Mutating a nanobody against superinfection exclusion protein

A histidine on one strand of the target, superinfection exclusion protein, meets aromatic side chains from both CDR2 and CDR3 of the starting nanobody. All structures and binding effects described here are predicted by computation, not measured.

Target sequence: MSKLRISHHPQVPCKAFHVEVSDLDEAIKVRNILVNYDLFQFENRIKPDYANMTTLEEYDEEEGDWIQWYNEDGLDFDEYLRELHQEGEE

Starting nanobody: QWQLVESGGGLVQAGGSLRLSCTASGFKHKLLGMGWYRQTAGNEREWVAFIWSNGRTHYADSVKGRFTISRDNAKNTVYLQMNSLKPEDTAVYYCAAYRPSSDDDYHWGQGTPVTVSS

Structure prediction before any mutation:
Amino acid sequence: MSKLRISHHPQVPCKAFHVEVSDLDEAIKVRNILVNYDLFQFENRIKPDYANMTTLEEYDEEEGDWIQWYNEDGLDFDEYLRELHQEGEE
Amino acid sequence: QWQLVESGGGLVQAGGSLRLSCTASGFKHKLLGMGWYRQTAGNEREWVAFIWSNGRTHYADSVKGRFTISRDNAKNTVYLQMNSLKPEDTAVYYCAAYRPSSDDDYHWGQGTPVTVSS
Repeated sequence: MSKLRISHHPQVPCKAFHVEVSDLDEAIKVRNILVNYDLFQFENRIKPDYANMTTLEEYDEEEGDWIQWYNEDGLDFDEYLRELHQEGEE
Repeated sequence: QWQLVESGGGLVQAGGSLRLSCTASGFKHKLLGMGWYRQTAGNEREWVAFIWSNGRTHYADSVKGRFTISRDNAKNTVYLQMNSLKPEDTAVYYCAAYRPSSDDDYHWGQGTPVTVSS
């Protein structure tokens, strides 16, 4: 199983904050925590704005580096989450 | 193999407008975001604007309300509409593309010079 990580950009420009995760369920949980905490910080004036981006990445042994994760249909993590929300609402 | 090709720079009077464009080609993986930085002689590159693949936009405080970044996904092209230009906006403007990596590397274009005269 490939190594997975969440990469979270709490603001731009900013180095990403990385969290290794074991599967998609953990990735979703971690992403939600980070996004909600960013919003909490913005709403409580701990940070001056709210400009985040969260991605899921996997380590590619052939490239020897991290690359963007895609599901079987070629969706990236953000696209995948949008489809999950649509399915959950139906 | 990959290229970032910038265009639209030039000489303009203060108060004027320019539109920069940058087209990406030859990248092995989908780009996560694209944006613009600028640089004056003897200084480090300064971030200007950025657009993520999901369409979110961000701007440096010095350009908010005057500059607009946009993306044409079909052409893999990003644009920077620069209005109400000031002499302080004079710089070489670089297109940047971002993808995941161990170093979170940015890929840079050749730069397009912009001169704003008084």

That histidine is target His9. Numbering is sequential along each chain, and residues belong to the nanobody unless assigned to the target. Each candidate is made from, and compared with, the parent: the best design so far.

1. Arg56 in CDR2 hydrogen-bonds to target Asn52, and Tyr98 in CDR3 rests against target His9. Is Arg56→Asn with Tyr98→Trp beneficial, detrimental or neutral?

Prediction: Strongly beneficial, and this becomes the parent. Both new residues keep those contacts, while Trp52 and Asn54 gain hydrogen bonds to the target backbone at Ala51 and Asn52. A broader ring and a shorter polar side chain may seat the loops better, though neither mutation is tested alone.

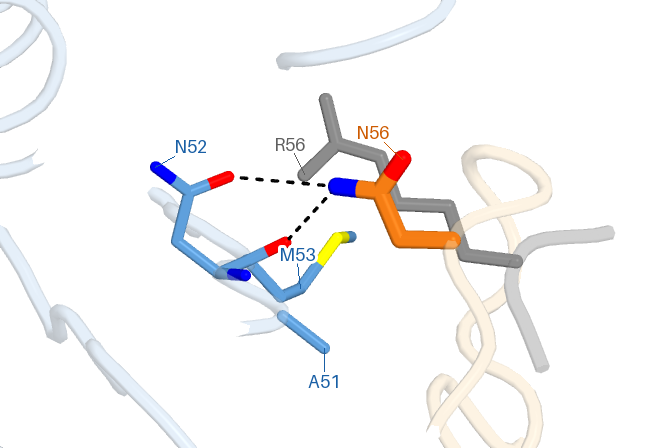
Arg56→Asn, with the old side chain gray, the new one orange, and target Ala51, Asn52 and Met53 blue. Only one of the repeated predictions is pictured each time, with dashes for its possible hydrogen bonds; the description keeps to bonds found in a majority of the models.

2. His58 in CDR2 hydrogen-bonds to target Gln11 and lies against target Val12. Would you expect His58→Asn to destabilise the complex?

Prediction: No, the complex is likely stabilised, and the mutation is kept. Asn58 retains the bond and adds another to the backbone of target Val12, suggesting that a compact amide suits this loop.

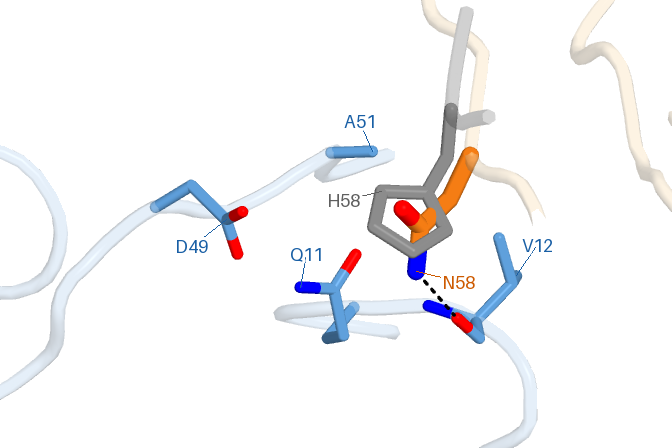
His58→Asn beside target Gln11, Val12 and Asp49.

3. Phe50 in CDR2 contacts target Val12, and Asp104 in CDR3 hydrogen-bonds to the backbone of target Ala16. Does Phe50→Leu with Asp104→Ser strengthen or weaken the complex?

Prediction: Weakens it greatly, so the parent stays. Leu50 still reaches target Val12, but Ser104 has no lasting partner, and Trp98 leaves target His9 and Thr55. Either mutation could be responsible.

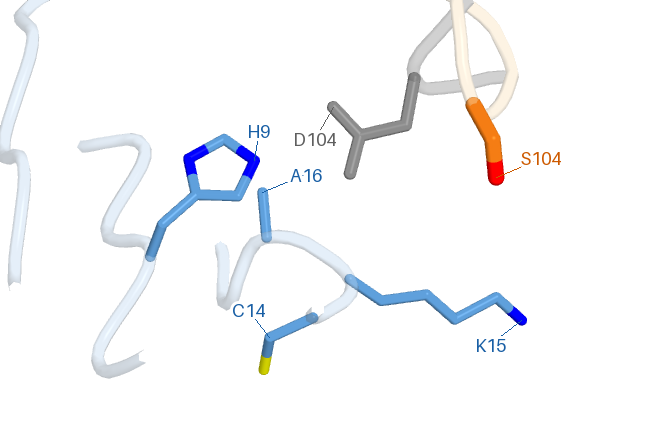
Asp104→Ser near target Lys15 and Ala16.

4. Ser53 in CDR2 only grazes target Met53. True or false: the Ser53→Ala candidate is predicted to bind less tightly than the parent.

Prediction: False; binding is roughly equal, and Ser53 stays. Alanine makes the same glancing contact, so the hydroxyl probably contributes little.

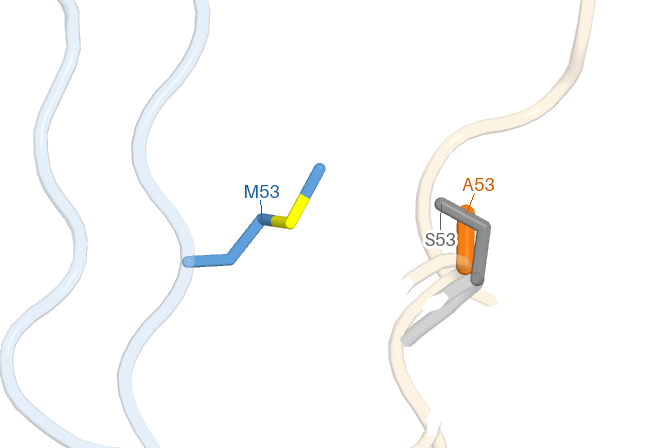
Ser53→Ala beside target Met53.

5. In CDR1, Lys30 forms salt bridges with target Asp76 and Glu79, and its backbone hydrogen-bonds to target Tyr70. Leu32 contacts target Met53, Thr55 and Gln68. Which label fits Lys30→Arg with Leu32→Val: beneficial, detrimental or neutral?

Prediction: Beneficial, and both are carried forward. Arg30 lies against target Tyr70, bonds to the backbone of target Gly74 and still pairs with target Glu79. Val32 gives up only target Gln68. Arginine's flat, charged end may help by combining packing with polar bonds, but valine could share the credit.

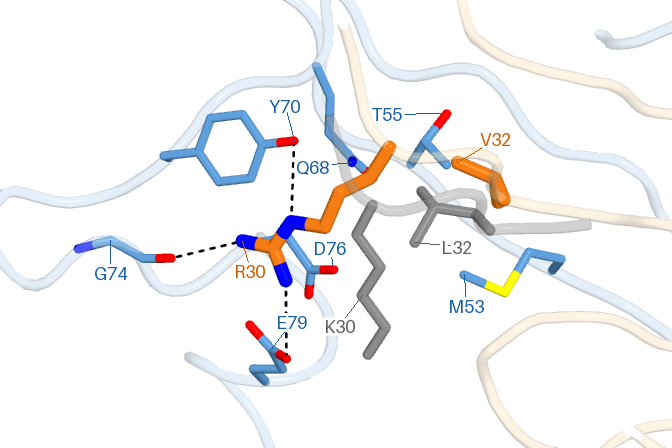
Lys30→Arg and Leu32→Val among target Met53, Thr55, Tyr70, Gly74 and Glu79.

6. Lys28 in CDR1 brushes target Glu63. Trp52 in CDR2 contacts target His9, Met53 and Ala51, hydrogen-bonding to the alanine's backbone. Would you expect Lys28→Ser with Trp52→Phe to destabilise the complex?

Prediction: Yes, it is likely destabilised, and neither is kept. Ser28 makes no steady contact, and His29 leaves target Glu63 and Ile67. Phe52 still meets target His9 and Met53 but lacks the indole NH, so the missing backbone bond is a plausible cause.

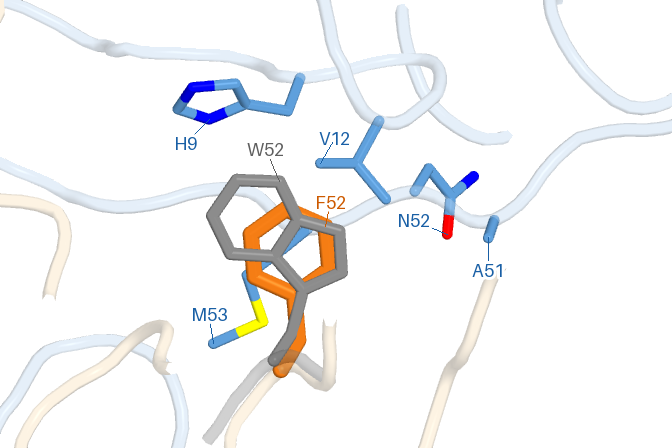
Trp52→Phe near target His9, Ala51 and Met53.

7. His29 in CDR1 hydrogen-bonds to target Glu63 and touches target Ile67. Does His29→Arg strengthen or weaken the complex?

Prediction: It does neither, and His29 stays. Arg29 takes over target Tyr70 and Gly74 from Arg30, which gains a salt bridge to target Asp78. Gains and losses appear to cancel.

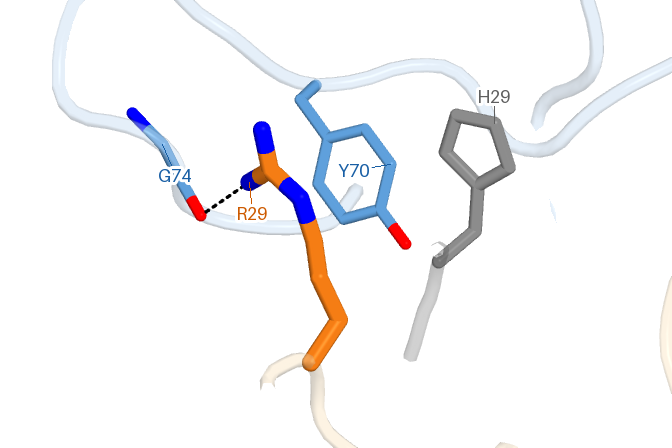
His29→Arg near target Tyr70 and Gly74, with the old binder overlaid on the new pose.

8. Asn54 in CDR2 bonds to the backbone of target Asn52 and touches target Met53. Pro100 in CDR3 nestles against target Glu57, Ile67 and Gln68. True or false: Asn54→Tyr with Pro100→Leu loosens predicted binding.

Prediction: True, by a wide margin, and the parent stays. The candidate cannot be placed reliably on the target, so contacts offer no explanation. Added bulk or lost proline rigidity might contribute.

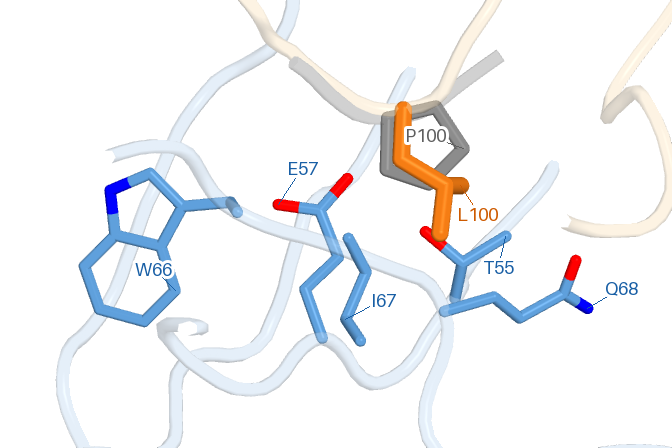
Pro100→Leu with target Glu57, Ile67 and Gln68.

9. Val32 touches target Met53 and Thr55, while Trp98 leans on target His9. Is Val32→Leu with Trp98→Leu beneficial, detrimental or neutral?

Prediction: Strongly detrimental, and both are dropped. Leu32 trades target Met53 for target Gln68. Leu98 still meets the histidine, but Trp52 and Asn56 lose hydrogen bonds to target Ala51 and Asn52. Removing the ring may unsettle CDR2, although the return to Leu32 may also cost something.

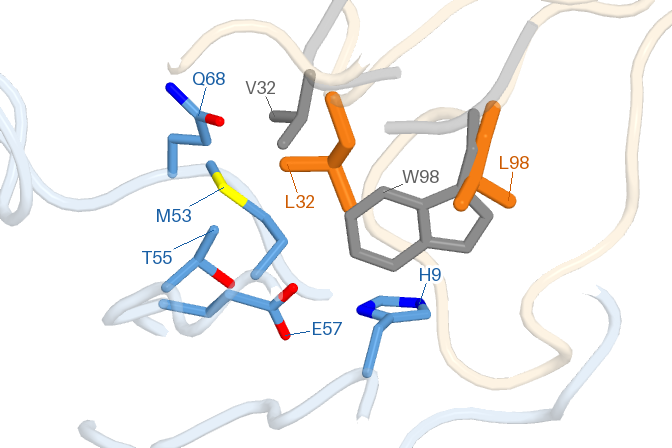
Val32→Leu and Trp98→Leu among target His9, Met53, Thr55 and Gln68.

10. Phe50 sits against target Val12. Would you expect Phe50→Glu to destabilise the complex?

Prediction: Yes, it is likely much less stable, so Phe50 stays. Glu50 touches target Pro13 instead, and Trp52 and Asn56 again lose hydrogen bonds. This nonpolar patch probably cannot compensate a carboxylate for the water it sheds.

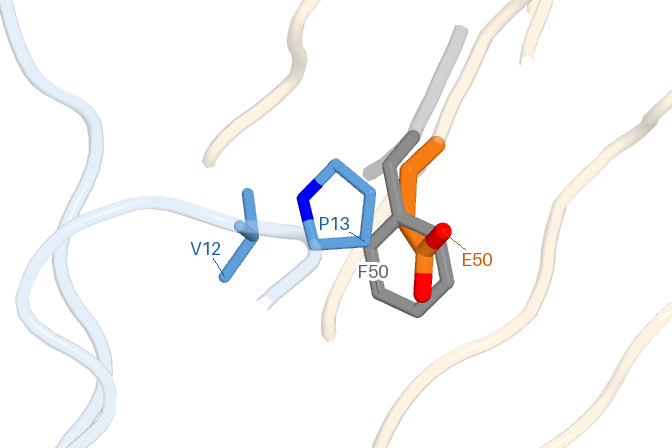
Phe50→Glu beside target Val12 and Pro13.

11. Trp98 contacts target His9, whereas Asp103 in CDR3 has no steady partner. Does Trp98→Tyr with Asp103→Ser strengthen or weaken the complex?

Prediction: Weakens it sharply, and the parent stands. Tyr98 keeps the histidine contact and Ser103 stays free, yet Trp52 and Asn56 lose the same bonds. Together with candidates 1 and 9, this suggests that Trp98 helps position CDR2, though the lost charge could matter too.

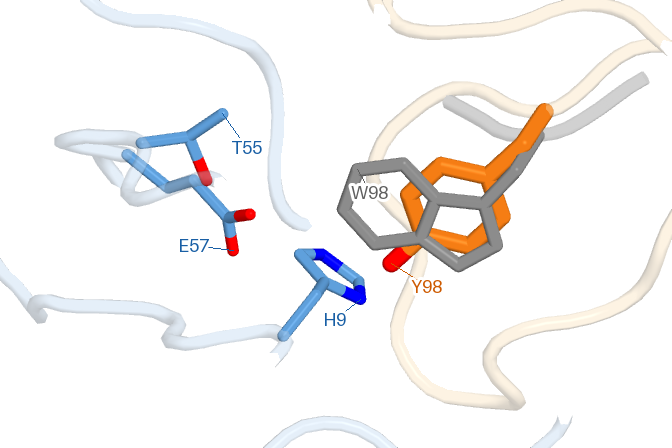
Trp98→Tyr near target His9, Thr55 and Glu57.

12. Thr57 in CDR2 skims target Ala51, and Tyr106 in CDR3 skims target Val12 and Pro13. True or false: Thr57→Leu with Tyr106→Trp lowers predicted affinity.

Prediction: False; it is about the same, and the parent is retained. Leu57 remains marginal and Trp106 finds no lasting contact, so both positions seem peripheral.

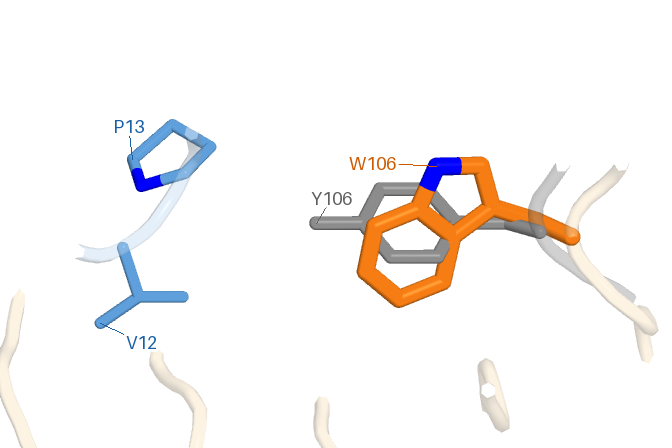
Tyr106→Trp with target Val12 and Pro13.

13. Asn54 rests on target Met53 and bonds to the backbone of target Asn52. Which label fits Asn54→Asp: beneficial, detrimental or neutral?

Prediction: Strongly detrimental, so Asn54 stays. Asp54 loses those contacts and lies near target Asp78, while Arg30, Asn56 and Asn58 lose hydrogen bonds. Because the shape hardly changes, charge repulsion and loss of the amide donor are the likely causes.

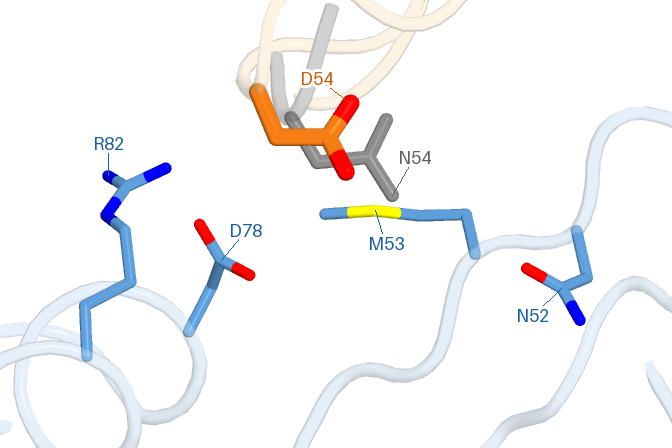
Asn54→Asp near target Asn52, Met53 and Asp78.

14. Asn54 and Asn56 both hydrogen-bond to target Asn52. Would you expect Asn54→Ala with Asn56→His to destabilise the complex?

Prediction: Yes, it is likely far less stable, and neither is kept. Ala54 meets target Asp78, Glu79 and Arg82 instead, His56 only brushes target Asn52 and Asp78, and Arg30 loses its salt bridge. The paired amides may be what keeps the nanobody aligned.

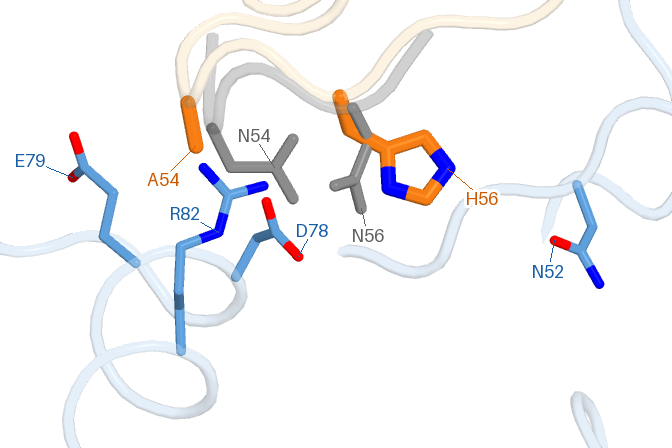
Asn54→Ala and Asn56→His near target Asn52, Asp78, Glu79 and Arg82, with the old binder overlaid on the new pose.

15. Asn54 engages target Asn52 and Met53, and Pro100 fits against target Glu57, Ile67 and Gln68. Does Asn54→Arg with Pro100→Thr strengthen or weaken the complex?

Prediction: Weakens it severely, leaving the parent in place. No dependable binding arrangement emerges to explain why. Every replacement tried for Asn54 accompanies a large loss, so the separate importance of Pro100 is unresolved.

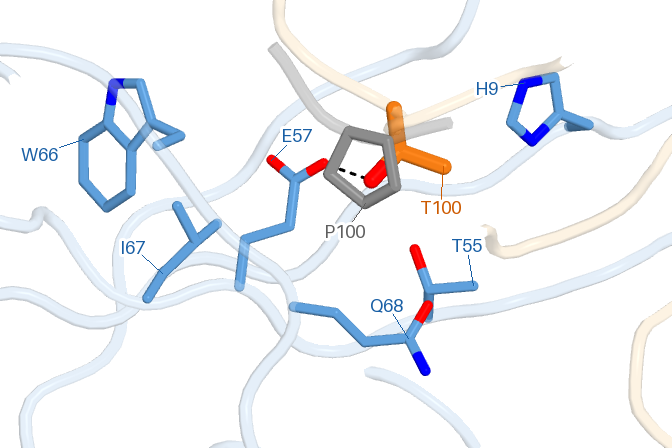
Pro100→Thr with target Glu57, Ile67 and Gln68.

16. Trp52 and Trp98 both contact target His9, and Trp52 bonds to the backbone of target Ala51. True or false: Trp52→Phe with Trp98→His is expected to bind less tightly than the parent.

Prediction: True, far less tightly, and both are dropped. His98 hydrogen-bonds to target His9, while Phe52 packs without the backbone bond. The new polar contact apparently cannot replace what the larger rings provide.

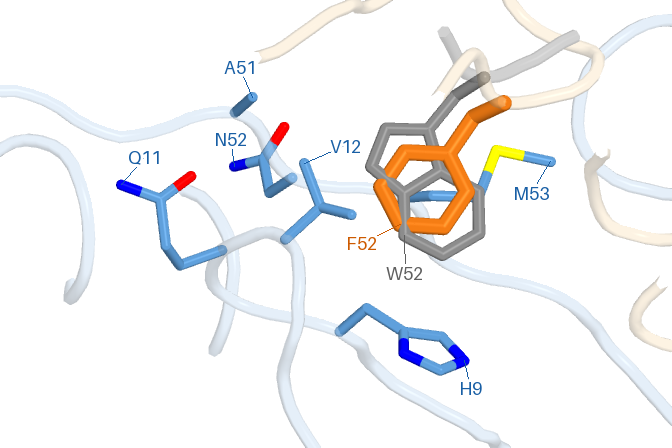
Trp52→Phe among target His9, Val12, Ala51 and Met53.

17. Arg30 engages target Tyr70, Gly74 and Glu79, while Tyr106 grazes target Val12 and Pro13. Is Arg30→Asn with Tyr106→Ser beneficial, detrimental or neutral?

Prediction: Strongly detrimental, and the parent stays. Asn30 only skims target Gln68, Tyr70 and Asp76, and Ser106 has no steady partner. His29 also leaves target Glu63, and Trp98 leaves target His9. Asparagine probably lacks the reach and charge needed, though a ring at 106 may also support CDR3.

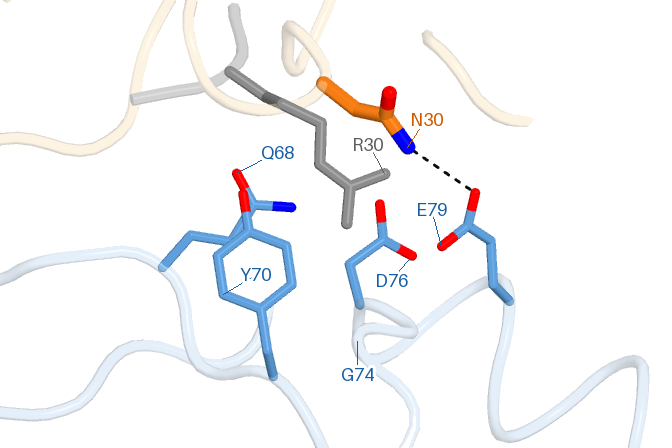
Arg30→Asn near target Tyr70, Gly74 and Glu79.

The best design is candidate 5, which is predicted to bind far better than the start. It carries Lys30→Arg, Leu32→Val, Arg56→Asn, His58→Asn and Tyr98→Trp.

Final nanobody: QWQLVESGGGLVQAGGSLRLSCTASGFKHRLVGMGWYRQTAGNEREWVAFIWSNGNTNYADSVKGRFTISRDNAKNTVYLQMNSLKPEDTAVYYCAAWRPSSDDDYHWGQGTPVTVSS

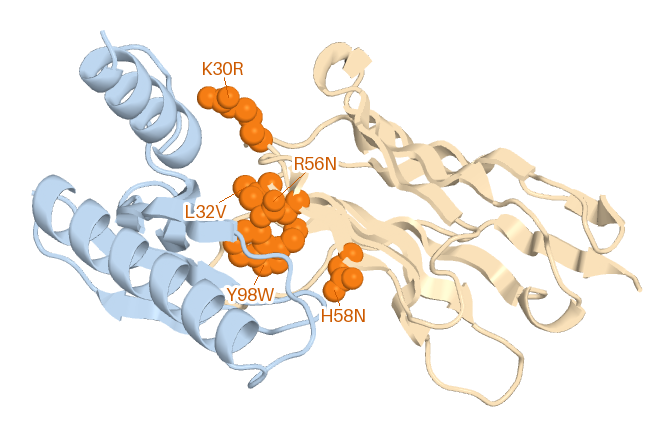
The final complex, with the target pale blue, the nanobody pale orange and the mutated side chains as orange spheres.

The predictions favor an aromatic centre, with tryptophans at 52 and 98 against target His9, and Phe50 and framework Trp47 on the target's Val12–Pro13 patch. Beside it, they favor compact neutral amides: Asn54 and Asn56 for target Asn52, and Asn58 for target Gln11 and Asp49. Position 30 appears to suit a long, positive side chain that reaches target Tyr70 and Glu79, while Val32 and Pro100 supply small nonpolar surfaces against the target's strands.

The clearest things to avoid are negative charges at 50 and 54. Paired mutations also argue, less directly, against shrinking either tryptophan or Arg30. The changes tried at peripheral positions 53 and 57 bring no predicted gain.